# Reading an antibody interface with a helix-turn-helix regulator

The target, a helix-turn-helix transcriptional regulator from Rhodobacterales (possibly one domain of it): MDIPSARQIIAARALLGINQEKMAEGSGVAIATIRRFEASGSQAKAEVSYRVSTMLKLISFLESRGIQFLFEEDAVGVKLNK

The starting binder, an antibody Fv: VH: QVQLVQSGAEVKKPGASVKVSCKASGYTSRILMISWVRQAPGQGLEWMGVIIGGDLTEYAQKLQGRVTMTTDTSTSTAYMELRSLRSDDTAVYYCARIIFSGMGVWGQGTTVTVSS VL: DIQMTQSPSSLSASVGDRVTITCRASEDISNSLSWYQQKPGKAPKLLIYASNSLQTGVPSRFSGSGSGTDFTLTISSLQPEDFATYYCQQIKDPITFGQGTKLEIK

Structure prediction before any mutation:
């Protein structure tokens, strides 16, 4: 599945040096939604219902800032292209 | 730069299905984000749905149950299948790359004609 | 679904005129609105996103304004190549287009 996990989103935000509030501001996603999504990541045996609009906005914002999500056979990750 | 090339025109009978392909080139992200929009002759744009990353989909409520969107990431190709076709499904079908700000890159369109 | 209503449905104007097209959302969409231009036989072209941001390569005579429920596309000095149909689109939840405004040159 080529959808970023909550942990990949957290890592991406850390690479950019921004907090959840700045990500909400830049992406247009409500802060409560970001907090809920990121909180689900380390306990992700529950299926979090992802709204398409949320994932679209987060991925678009992070990629516009140089983030690249990695989905390899033996690894997942995030890098920042400068 | 991103380019989207769609499959060719289709002529179908009522009750059949149609599957339109949309091949992306120049797409640098591993996450394909494609929206589908149709336009009946002389009519406005109608959003059909969106697929993100191969399995996250949302469909227009009017089409729920009749439409399926998929991707093949190995070929960077998105697909839209519309089932149980009716004459009012006659339209040009577009795929578009979608980001948070909208649909900046569009395919050339695929004409689907449904007639008895 | 969020309904998008454009006004007017069509209009005629002369080269050099200032043209204004409006779009009203059935609920608050903040700035999640885009404008598209479509010429006959062609795919739509994105003009404005986030209510007032000009897409790269779009002439500066195009501008957008508004927030919440009421939005405006303005062409400051109409050119012959601006003959087209214009659509607004919300991207807040999920995605809907206005019905279109056909701009004809007198």
């Amino acid at each position: 599945m080529d959808i970023p996990s909550a942990r990949q989103i957290i890592a991406a935000r850390a690479l950019l040096g921004i907090n959840q509030e700045k990500m909400a501001e830049g992406s247009g996603v409500a802060i409560a939604t970001i907090r809920r999504f990121e909180a689900s990541g380390s306990q992700a045996k529950a299926e979090v219902s992802y709204r398409v609009s949320t994932m679209l906005k987060l991925i678009s914002f992070l990629e516009s800032r140089g983030i690249q999500f990695l989905f390899e056979e033996d690894a997942v990750g995030v890098k920042l292209n400068k | 730069q991103v380019q989207l090339v769609q499959s060719g025109a289709e002529v179908k009978k009522p009750g059949a299905s149609v599957k339109v392909s949309c091949k992306a080139s120049g797409y640098t992200s591993r996450i394909l984000m494609i929206s589908w929009v149709r336009q009946a002759p002389g009519q406005g744009l109608e959003w059909m749905g969106v697929i993100i990353g191969g399995d996250l989909t949302e469909y227009a409520q009017k089409l729920q149950g009749r439409v399926t969107m998929t991707t093949d990431t190995s070929t960077s190709t998105a697909y839209m299948e519309l089932r149980s076709l009716r004459s009012d499904d006659t339209a040009v079908y577009y795929c578009a790359r979608i980001i948070f700000s909208g649909m900046g890159v569009w395919g050339q369109g695929t004409t689907v004609t449904v007639s008895s | 679904d969020i309904q998008m209503t454009q006004s007017p449905s069509s209009l005629s104007a002369s080269v050099g005129d200032r043209v204004t097209i409006t779009c009203r959302a059935s609920e608050d969409i903040s700035n999640s609105l885009s404008w598209y231009q479509q010429k006959p036989g062609k795919a739509p072209k994105l003009l404005i996103y986030a209510s007032n941001s000009l897409q790269t390569g779009v002439p500066s005579r195009f501008s957008g304004s508004g927030s919440g429920t009421d939005f405006t596309l303005t062409i400051s000095s109409l050119q012959p190549e601006d003959f087209a149909t214009y659509y607004c689109q919300q991207i807040k939840d999920p995605i809907t287009f206005g019905q279109g405004t056909k701009l004809e040159i007198k």

Binder residues carry H: for the heavy chain or L: for the light chain, while target residues have no prefix. Numbering is sequential along each chain rather than following an antibody scheme.

The site centers on a helical stretch of the target from V52 to S64. At the start, H:M33, H:I52, H:I98 and L:I91 gather around L56, and H:L56 rests on I3, V52 and M55. CDR-H1 reaches P4 and the strand residues F69 and F71, while L:D93 forms a salt bridge with R51.

Every structure and binding effect here is computed, not measured. Each variant is built on and compared with the baseline, the best design so far.

## 1. H:I31V

The sequence containing H:I31V is predicted to bind more tightly. In CDR-H1, isoleucine lies against P4, I59, F69 and F71. Valine, one carbon smaller, keeps P4 and I59, and its backbone hydrogen-bonds to E63. H:S29 gives up its own bond to E63, and H:R30 trades F71 for E63. The smaller side chain may let the loop settle closer to the helix. This variant becomes the baseline.

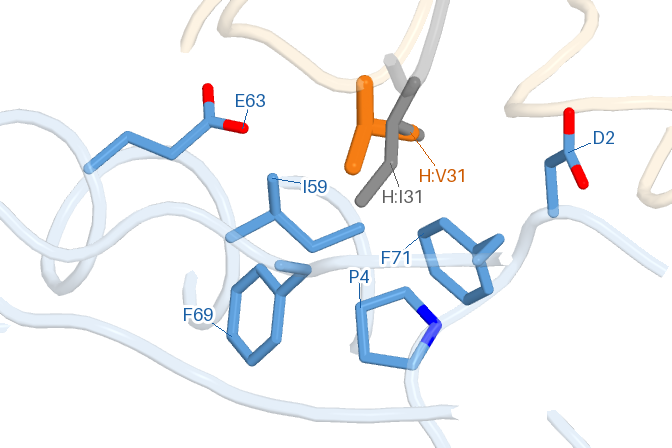
H:I31V near P4, I59, E63, F69 and F71, with the old side chain gray, the new one orange and target residues blue. These views use one predicted model apiece and draw its polar contacts as dashes; the text goes by what most predictions agree on, which may be fewer bonds.

## 2. L:K92N

Relative to the baseline, L:K92N improves predicted binding. The CDR-L3 lysine only grazes S53 and K57. Asparagine hydrogen-bonds to K57 and, through its backbone, to S53. A neutral amide plausibly suits the neighborhood of K57 better than another positive charge. In CDR-H3, H:F100 gains contact with E63 and S64, and H:S101 takes over its backbone bond to S60. The replacement is kept.

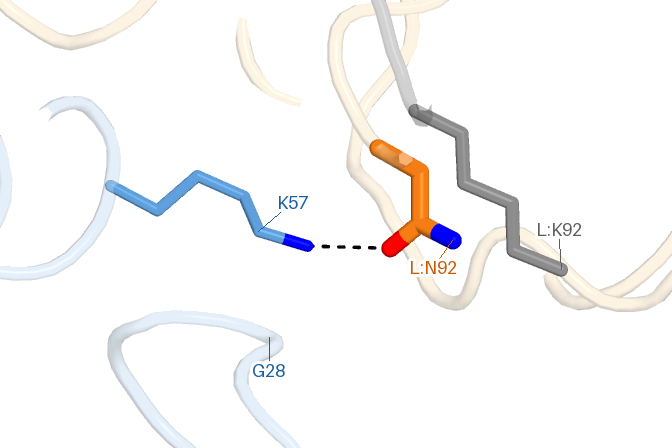
L:K92N beside target G28 and K57.

## 3. H:S29T + H:V31I + H:G53M + L:D93Q

This combination likely disfavors complex formation, and strongly. H:T29 still touches Q68, and H:I31 regains F69 and F71. However, H:M53 adds bulk to CDR-H2 while only brushing D2 and I3, and neutral L:Q93 reduces the R51 salt bridge to simple contact. Either could be costly, but their effects cannot be separated here. The baseline stays.

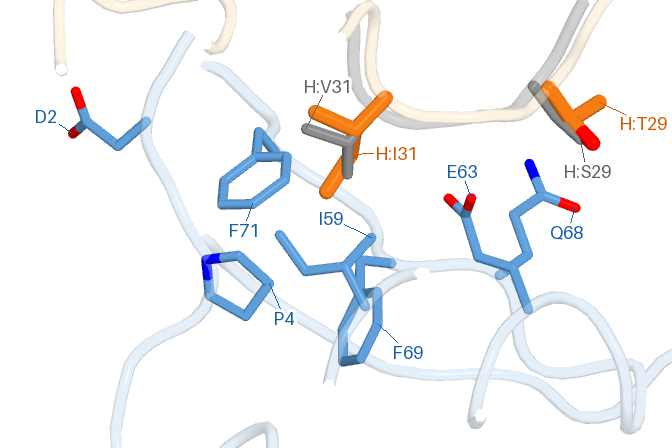
H:V31I and H:S29T among target P4, I59, E63, Q68, F69 and F71.

## 4. H:F100P

Owing to H:F100P, the modelled complex weakens. Phenylalanine lies over E63 and S64, whereas proline meets L56, K57 and S60 in a shifted pose. H:S101 loses its hydrogen bonds to S60, and L:S32 its bond to K57. Proline restricts the backbone and may bend CDR-H3 out of its favored shape. It is discarded.

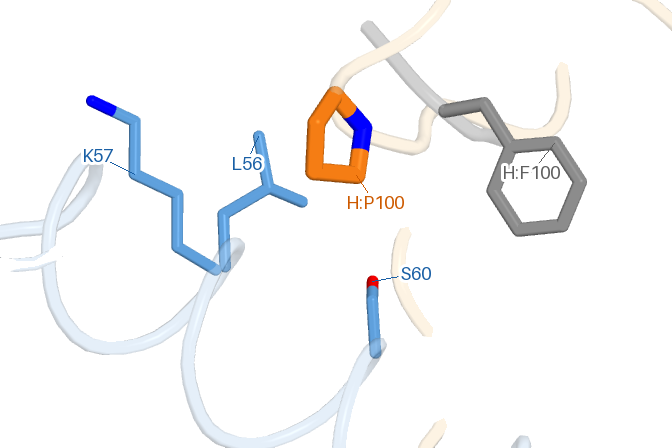
H:F100P near L56, K57 and S60, with the old binder laid onto the new pose.

## 5. H:F100G

Bottom line on H:F100G: poorer predicted binding. Glycine gives up the contact with E63 and S64 and scarcely reaches S60, while the side chain of H:S101 lets go of S60. A new backbone bond between H:G53 and D2 does not compensate. Glycine may leave CDR-H3 too flexible, so phenylalanine remains.

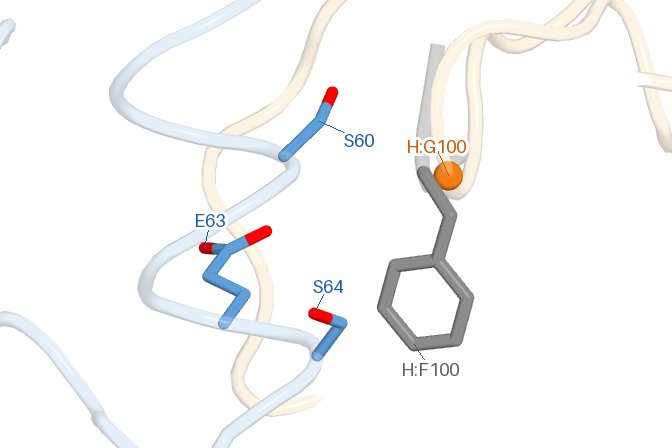
H:F100G beside target S60, E63 and S64.

## 6. H:F100N

The sequence containing H:F100N is expected to bind about as tightly as the baseline. Asparagine only skims S60 and S64, but H:S101 keeps its bonds and H:R30 gains a salt bridge with E63. The aromatic ring thus seems dispensable, and proline and glycine may have suffered from their unusual backbone preferences. The baseline is unchanged.

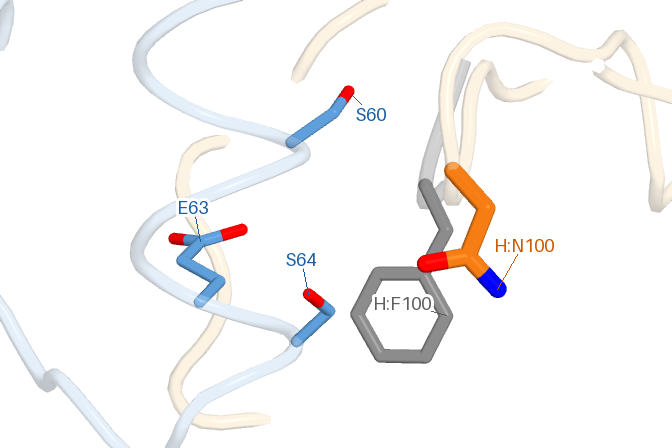
H:F100N beside target S60, E63 and S64.

## 7. H:S29F + H:D55T + H:S101G + L:N31F

Together, these replacements improve predicted binding. In CDR-L1, L:F31 covers G26, S27 and G28, which asparagine hardly reached; such small residues leave a surface that a flat ring can lie on. H:F29 retains contact with Q68, and H:T55 meets M1 where aspartate only grazed I3. H:G101 loses the serine hydroxyl but keeps its backbone bond to S60.

Elsewhere, H:G53 bonds backbone to backbone with D2, H:V31 reaches F69, and the backbone bond of L:N92 moves from S53 to K57. No single replacement can claim the gain, and all four enter the baseline.

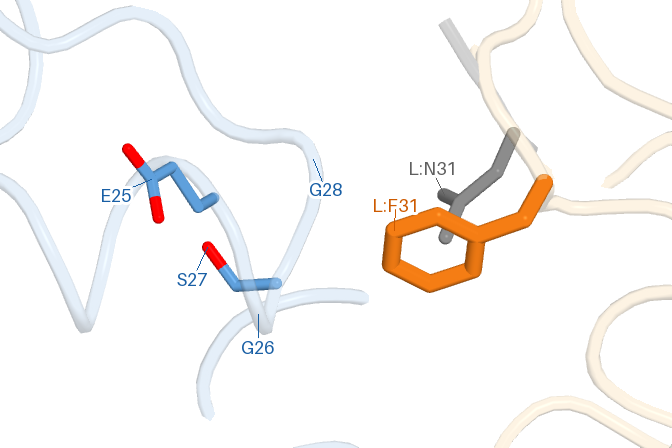
L:N31F beside target E25, G26, S27 and G28.

## 8. H:G53T

H:G53T likely disfavors complex formation by a wide margin. Threonine touches M1 but loses glycine's backbone bond to D2. The disturbance extends to CDR-H1, where H:V31 loses I59 and E63. This part of CDR-H2 may have no room for a side chain, or may need a backbone shape that favors glycine. H:G53 stays.

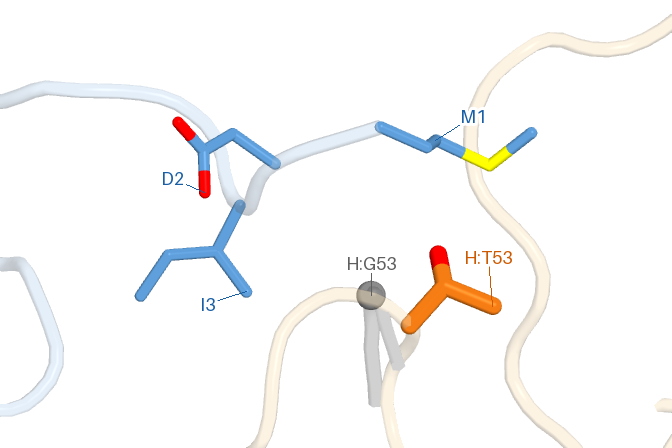
H:G53T beside target M1, D2 and I3.

## 9. H:F29S + H:R30Y + H:E58V + H:F100R

With this set, the modelled complex weakens. H:S29 hydrogen-bonds to Q68, H:Y30 lies against E63 and Q68, and H:V58 keeps contact with V52. H:R100 still covers E63 and S64 and adds a backbone bond to E63. Meanwhile, H:M33 leaves L56, H:L56 leaves M55, and H:G53 releases D2. New polar bonds may not repay the lost hydrophobic packing, though no single replacement can be blamed. None is kept.

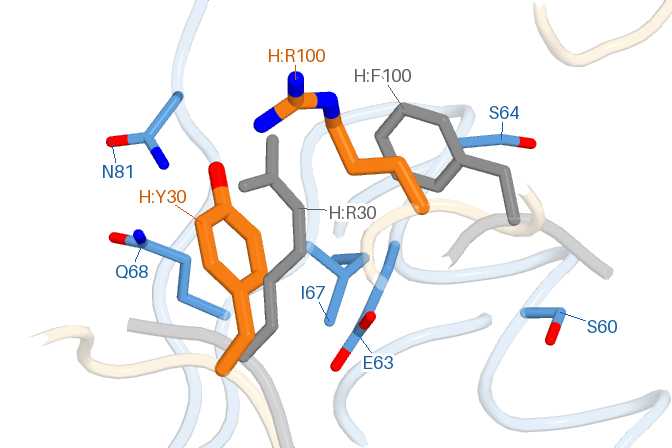
H:F100R and H:R30Y among target S60, E63, S64, I67, Q68 and N81.

## 10. H:L56F

Bottom line on H:L56F: much poorer predicted binding. This CDR-H2 leucine nestles against I3, V52 and M55. Phenylalanine keeps those partners and adds Y50 and R51, while the backbone bond of L:N92 returns from K57 to S53. The contacts alone do not explain so large a drop; the rigid ring may fit less comfortably than leucine. The baseline holds.

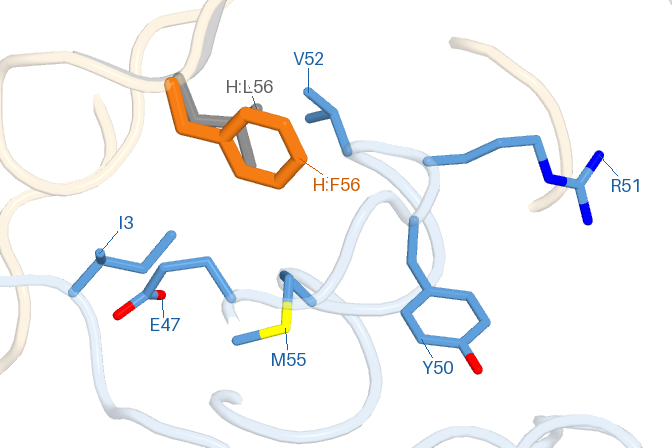
H:L56F among target I3, Y50, R51, V52 and M55.

## 11. H:I52R + H:T55Y + H:T57V + L:N92D

The sequence containing these replacements is predicted to bind far more loosely. The complex has no reliable modelled arrangement, so new contacts cannot be read. In the baseline, H:I52 sits on V52 and L56, H:T55 touches M1, H:T57 grazes V52, and L:N92 bonds to K57. Placing a charged arginine on that hydrophobic patch is one plausible liability. The set is dropped.

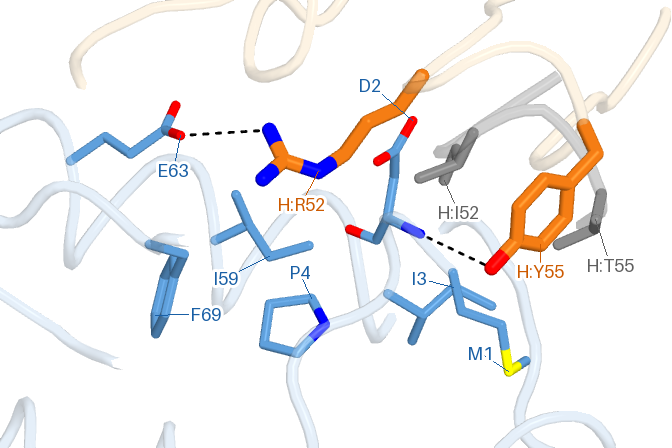
H:I52R and H:T55Y with target M1, D2, I3, P4, I59, E63 and F69.

## 12. H:G53D + H:E58Y + L:S30T + L:N92H

This group greatly reduces predicted binding, and again the binder's placement is too uncertain to interpret. The replacements affect the H:G53 bond to D2, the H:E58 contact with V52 and the L:N92 bonds to K57; L:S30 has no consistent partner. Aspartate at H:53 could both crowd the loop and repel D2, but that remains a guess. The baseline stays.

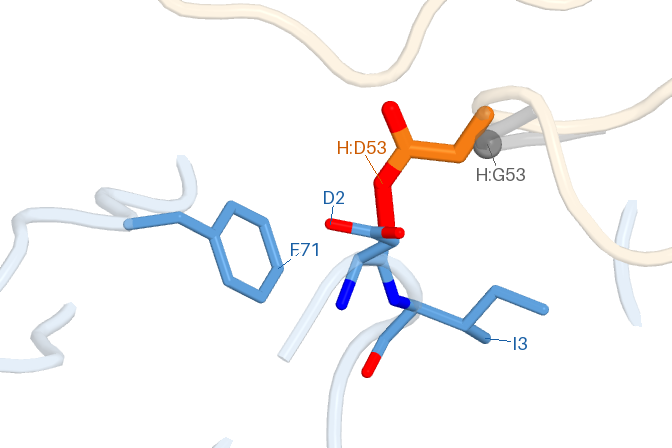
H:G53D with target D2, I3 and F71.

## 13. H:G53V

H:G53V likely disfavors complex formation strongly. Valine presses against M1 and D2, but the backbone bond to D2 disappears. Polar threonine and nonpolar valine fare alike here, which points to size or backbone geometry rather than polarity. Glycine is retained.

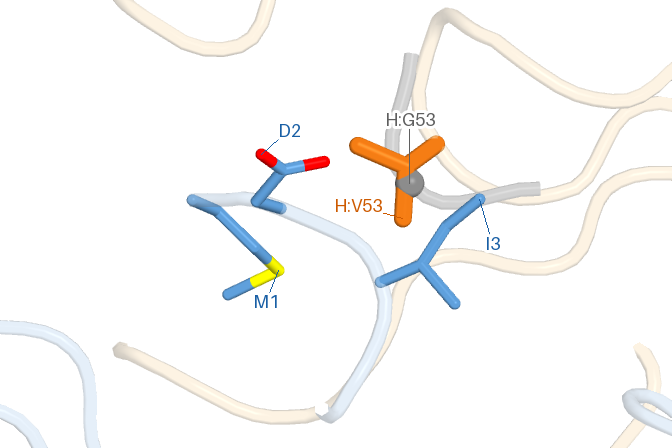
H:G53V beside target M1, D2 and I3.

## 14. H:T57V

With H:T57V, the modelled complex stays about as stable as before. Both residues merely brush V52, so exchanging a hydroxyl for a methyl group probably matters little. The L:D93 salt bridge with R51 disappears without evident cost, suggesting that it is not essential. This replacement also seems unlikely to explain variant 11 on its own. It is not carried forward.

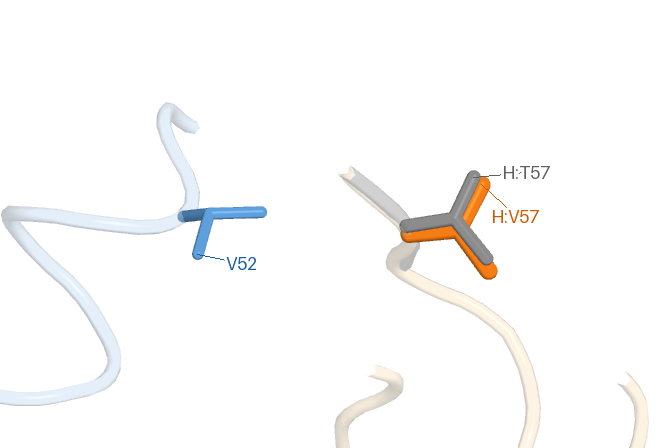
H:T57V beside target V52.

## 15. H:G54S

Bottom line on H:G54S: improved predicted binding. This CDR-H2 glycine has no lasting partner, whereas serine hydrogen-bonds to D2 through both its backbone and its side chain. H:G53 gives up its own bond to D2, and H:I52 gains contact with M55. A small hydroxyl group seems well suited to engaging this acidic residue without crowding it. The variant becomes the baseline.

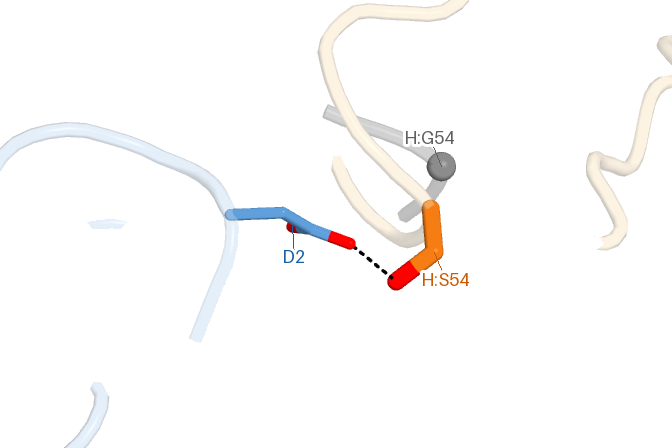
H:G54S beside target D2.

## 16. H:T55I

The sequence containing H:T55I is expected to bind with essentially unchanged tightness. In the current baseline, threonine only skims I3, while isoleucine rests against it. The added hydrophobic contact may be too peripheral to matter. Threonine stays.

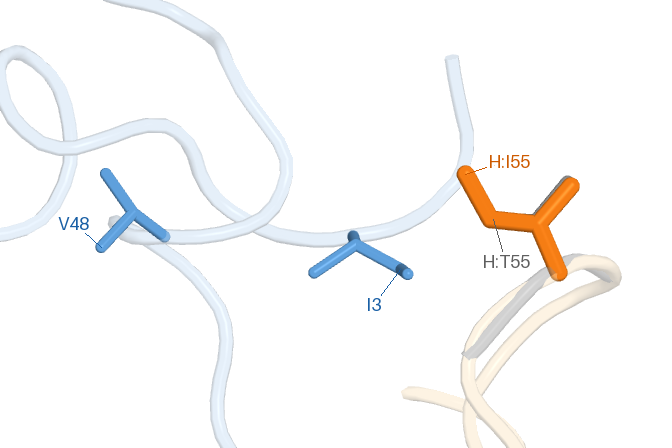
H:T55I near target I3 and V48.

## 17. H:S54Y

Relative to the baseline, H:S54Y reduces predicted binding. Tyrosine loses serine's hydrogen bonds to D2 and makes only glancing contact with M1 and D2. Its hydroxyl sits at the end of a long ring, probably too far out to do the same job. Serine is kept.

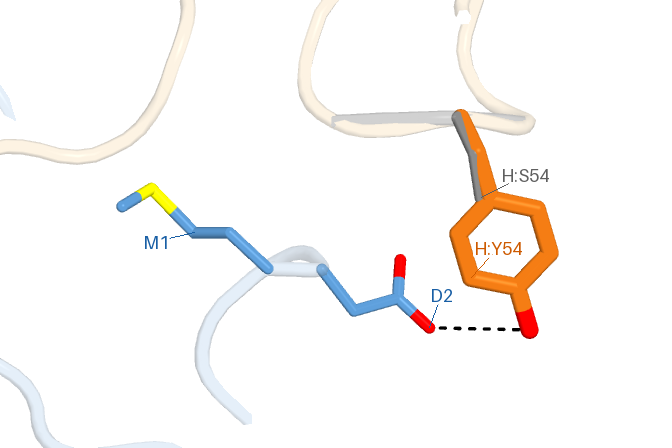
H:S54Y beside target M1 and D2.

## The resulting design

The best design is variant 15, which carries H:S29F + H:I31V + H:G54S + H:D55T + H:S101G + L:N31F + L:K92N. It is predicted to bind far better than the starting antibody, with a confidently modelled interface.

Its sequence: VH: QVQLVQSGAEVKKPGASVKVSCKASGYTFRVLMISWVRQAPGQGLEWMGVIIGSTLTEYAQKLQGRVTMTTDTSTSTAYMELRSLRSDDTAVYYCARIIFGGMGVWGQGTTVTVSS VL: DIQMTQSPSSLSASVGDRVTITCRASEDISFSLSWYQQKPGKAPKLLIYASNSLQTGVPSRFSGSGSGTDFTLTISSLQPEDFATYYCQQINDPITFGQGTKLEIK

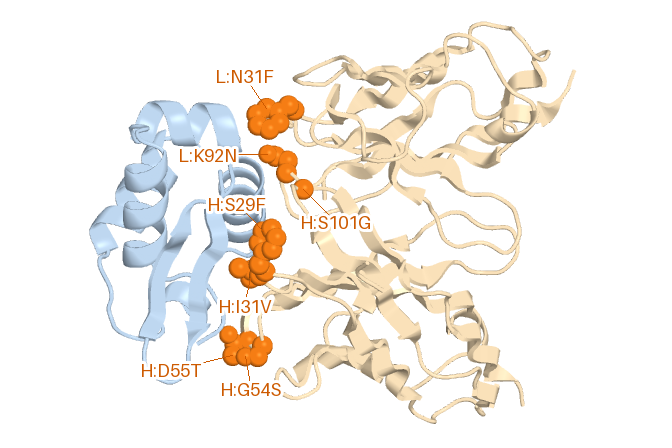
The whole final complex, with the target pale blue, the binder pale orange and side chains that differ from the start as orange spheres.

## What this target wants from a binder

The predictions favor an aliphatic center. H:M33, H:I52, H:L56, H:I98 and L:I91 cover the patch formed by V52, M55, L56 and I59, although only H:L56 is tested alone. Beside them, valine is preferred to isoleucine at H:31, facing P4, I59 and F69.

Around that center, they favor compact polar partners: serine at H:54 for D2 and asparagine at L:92 for K57. Phenylalanines at L:31 and H:29, with H:T55 and H:G101, are supported only as a group. H:100 accepts phenylalanine or asparagine, and the replacements tried alone at H:55 and H:57 make little difference.

The predictions argue most strongly against replacing H:G53, since every variant that does so fares far worse, and against phenylalanine at H:56. They also disfavor tyrosine at H:54 and proline or glycine at H:100. On this surface, fit and loop shape appear to matter more than touching additional residues.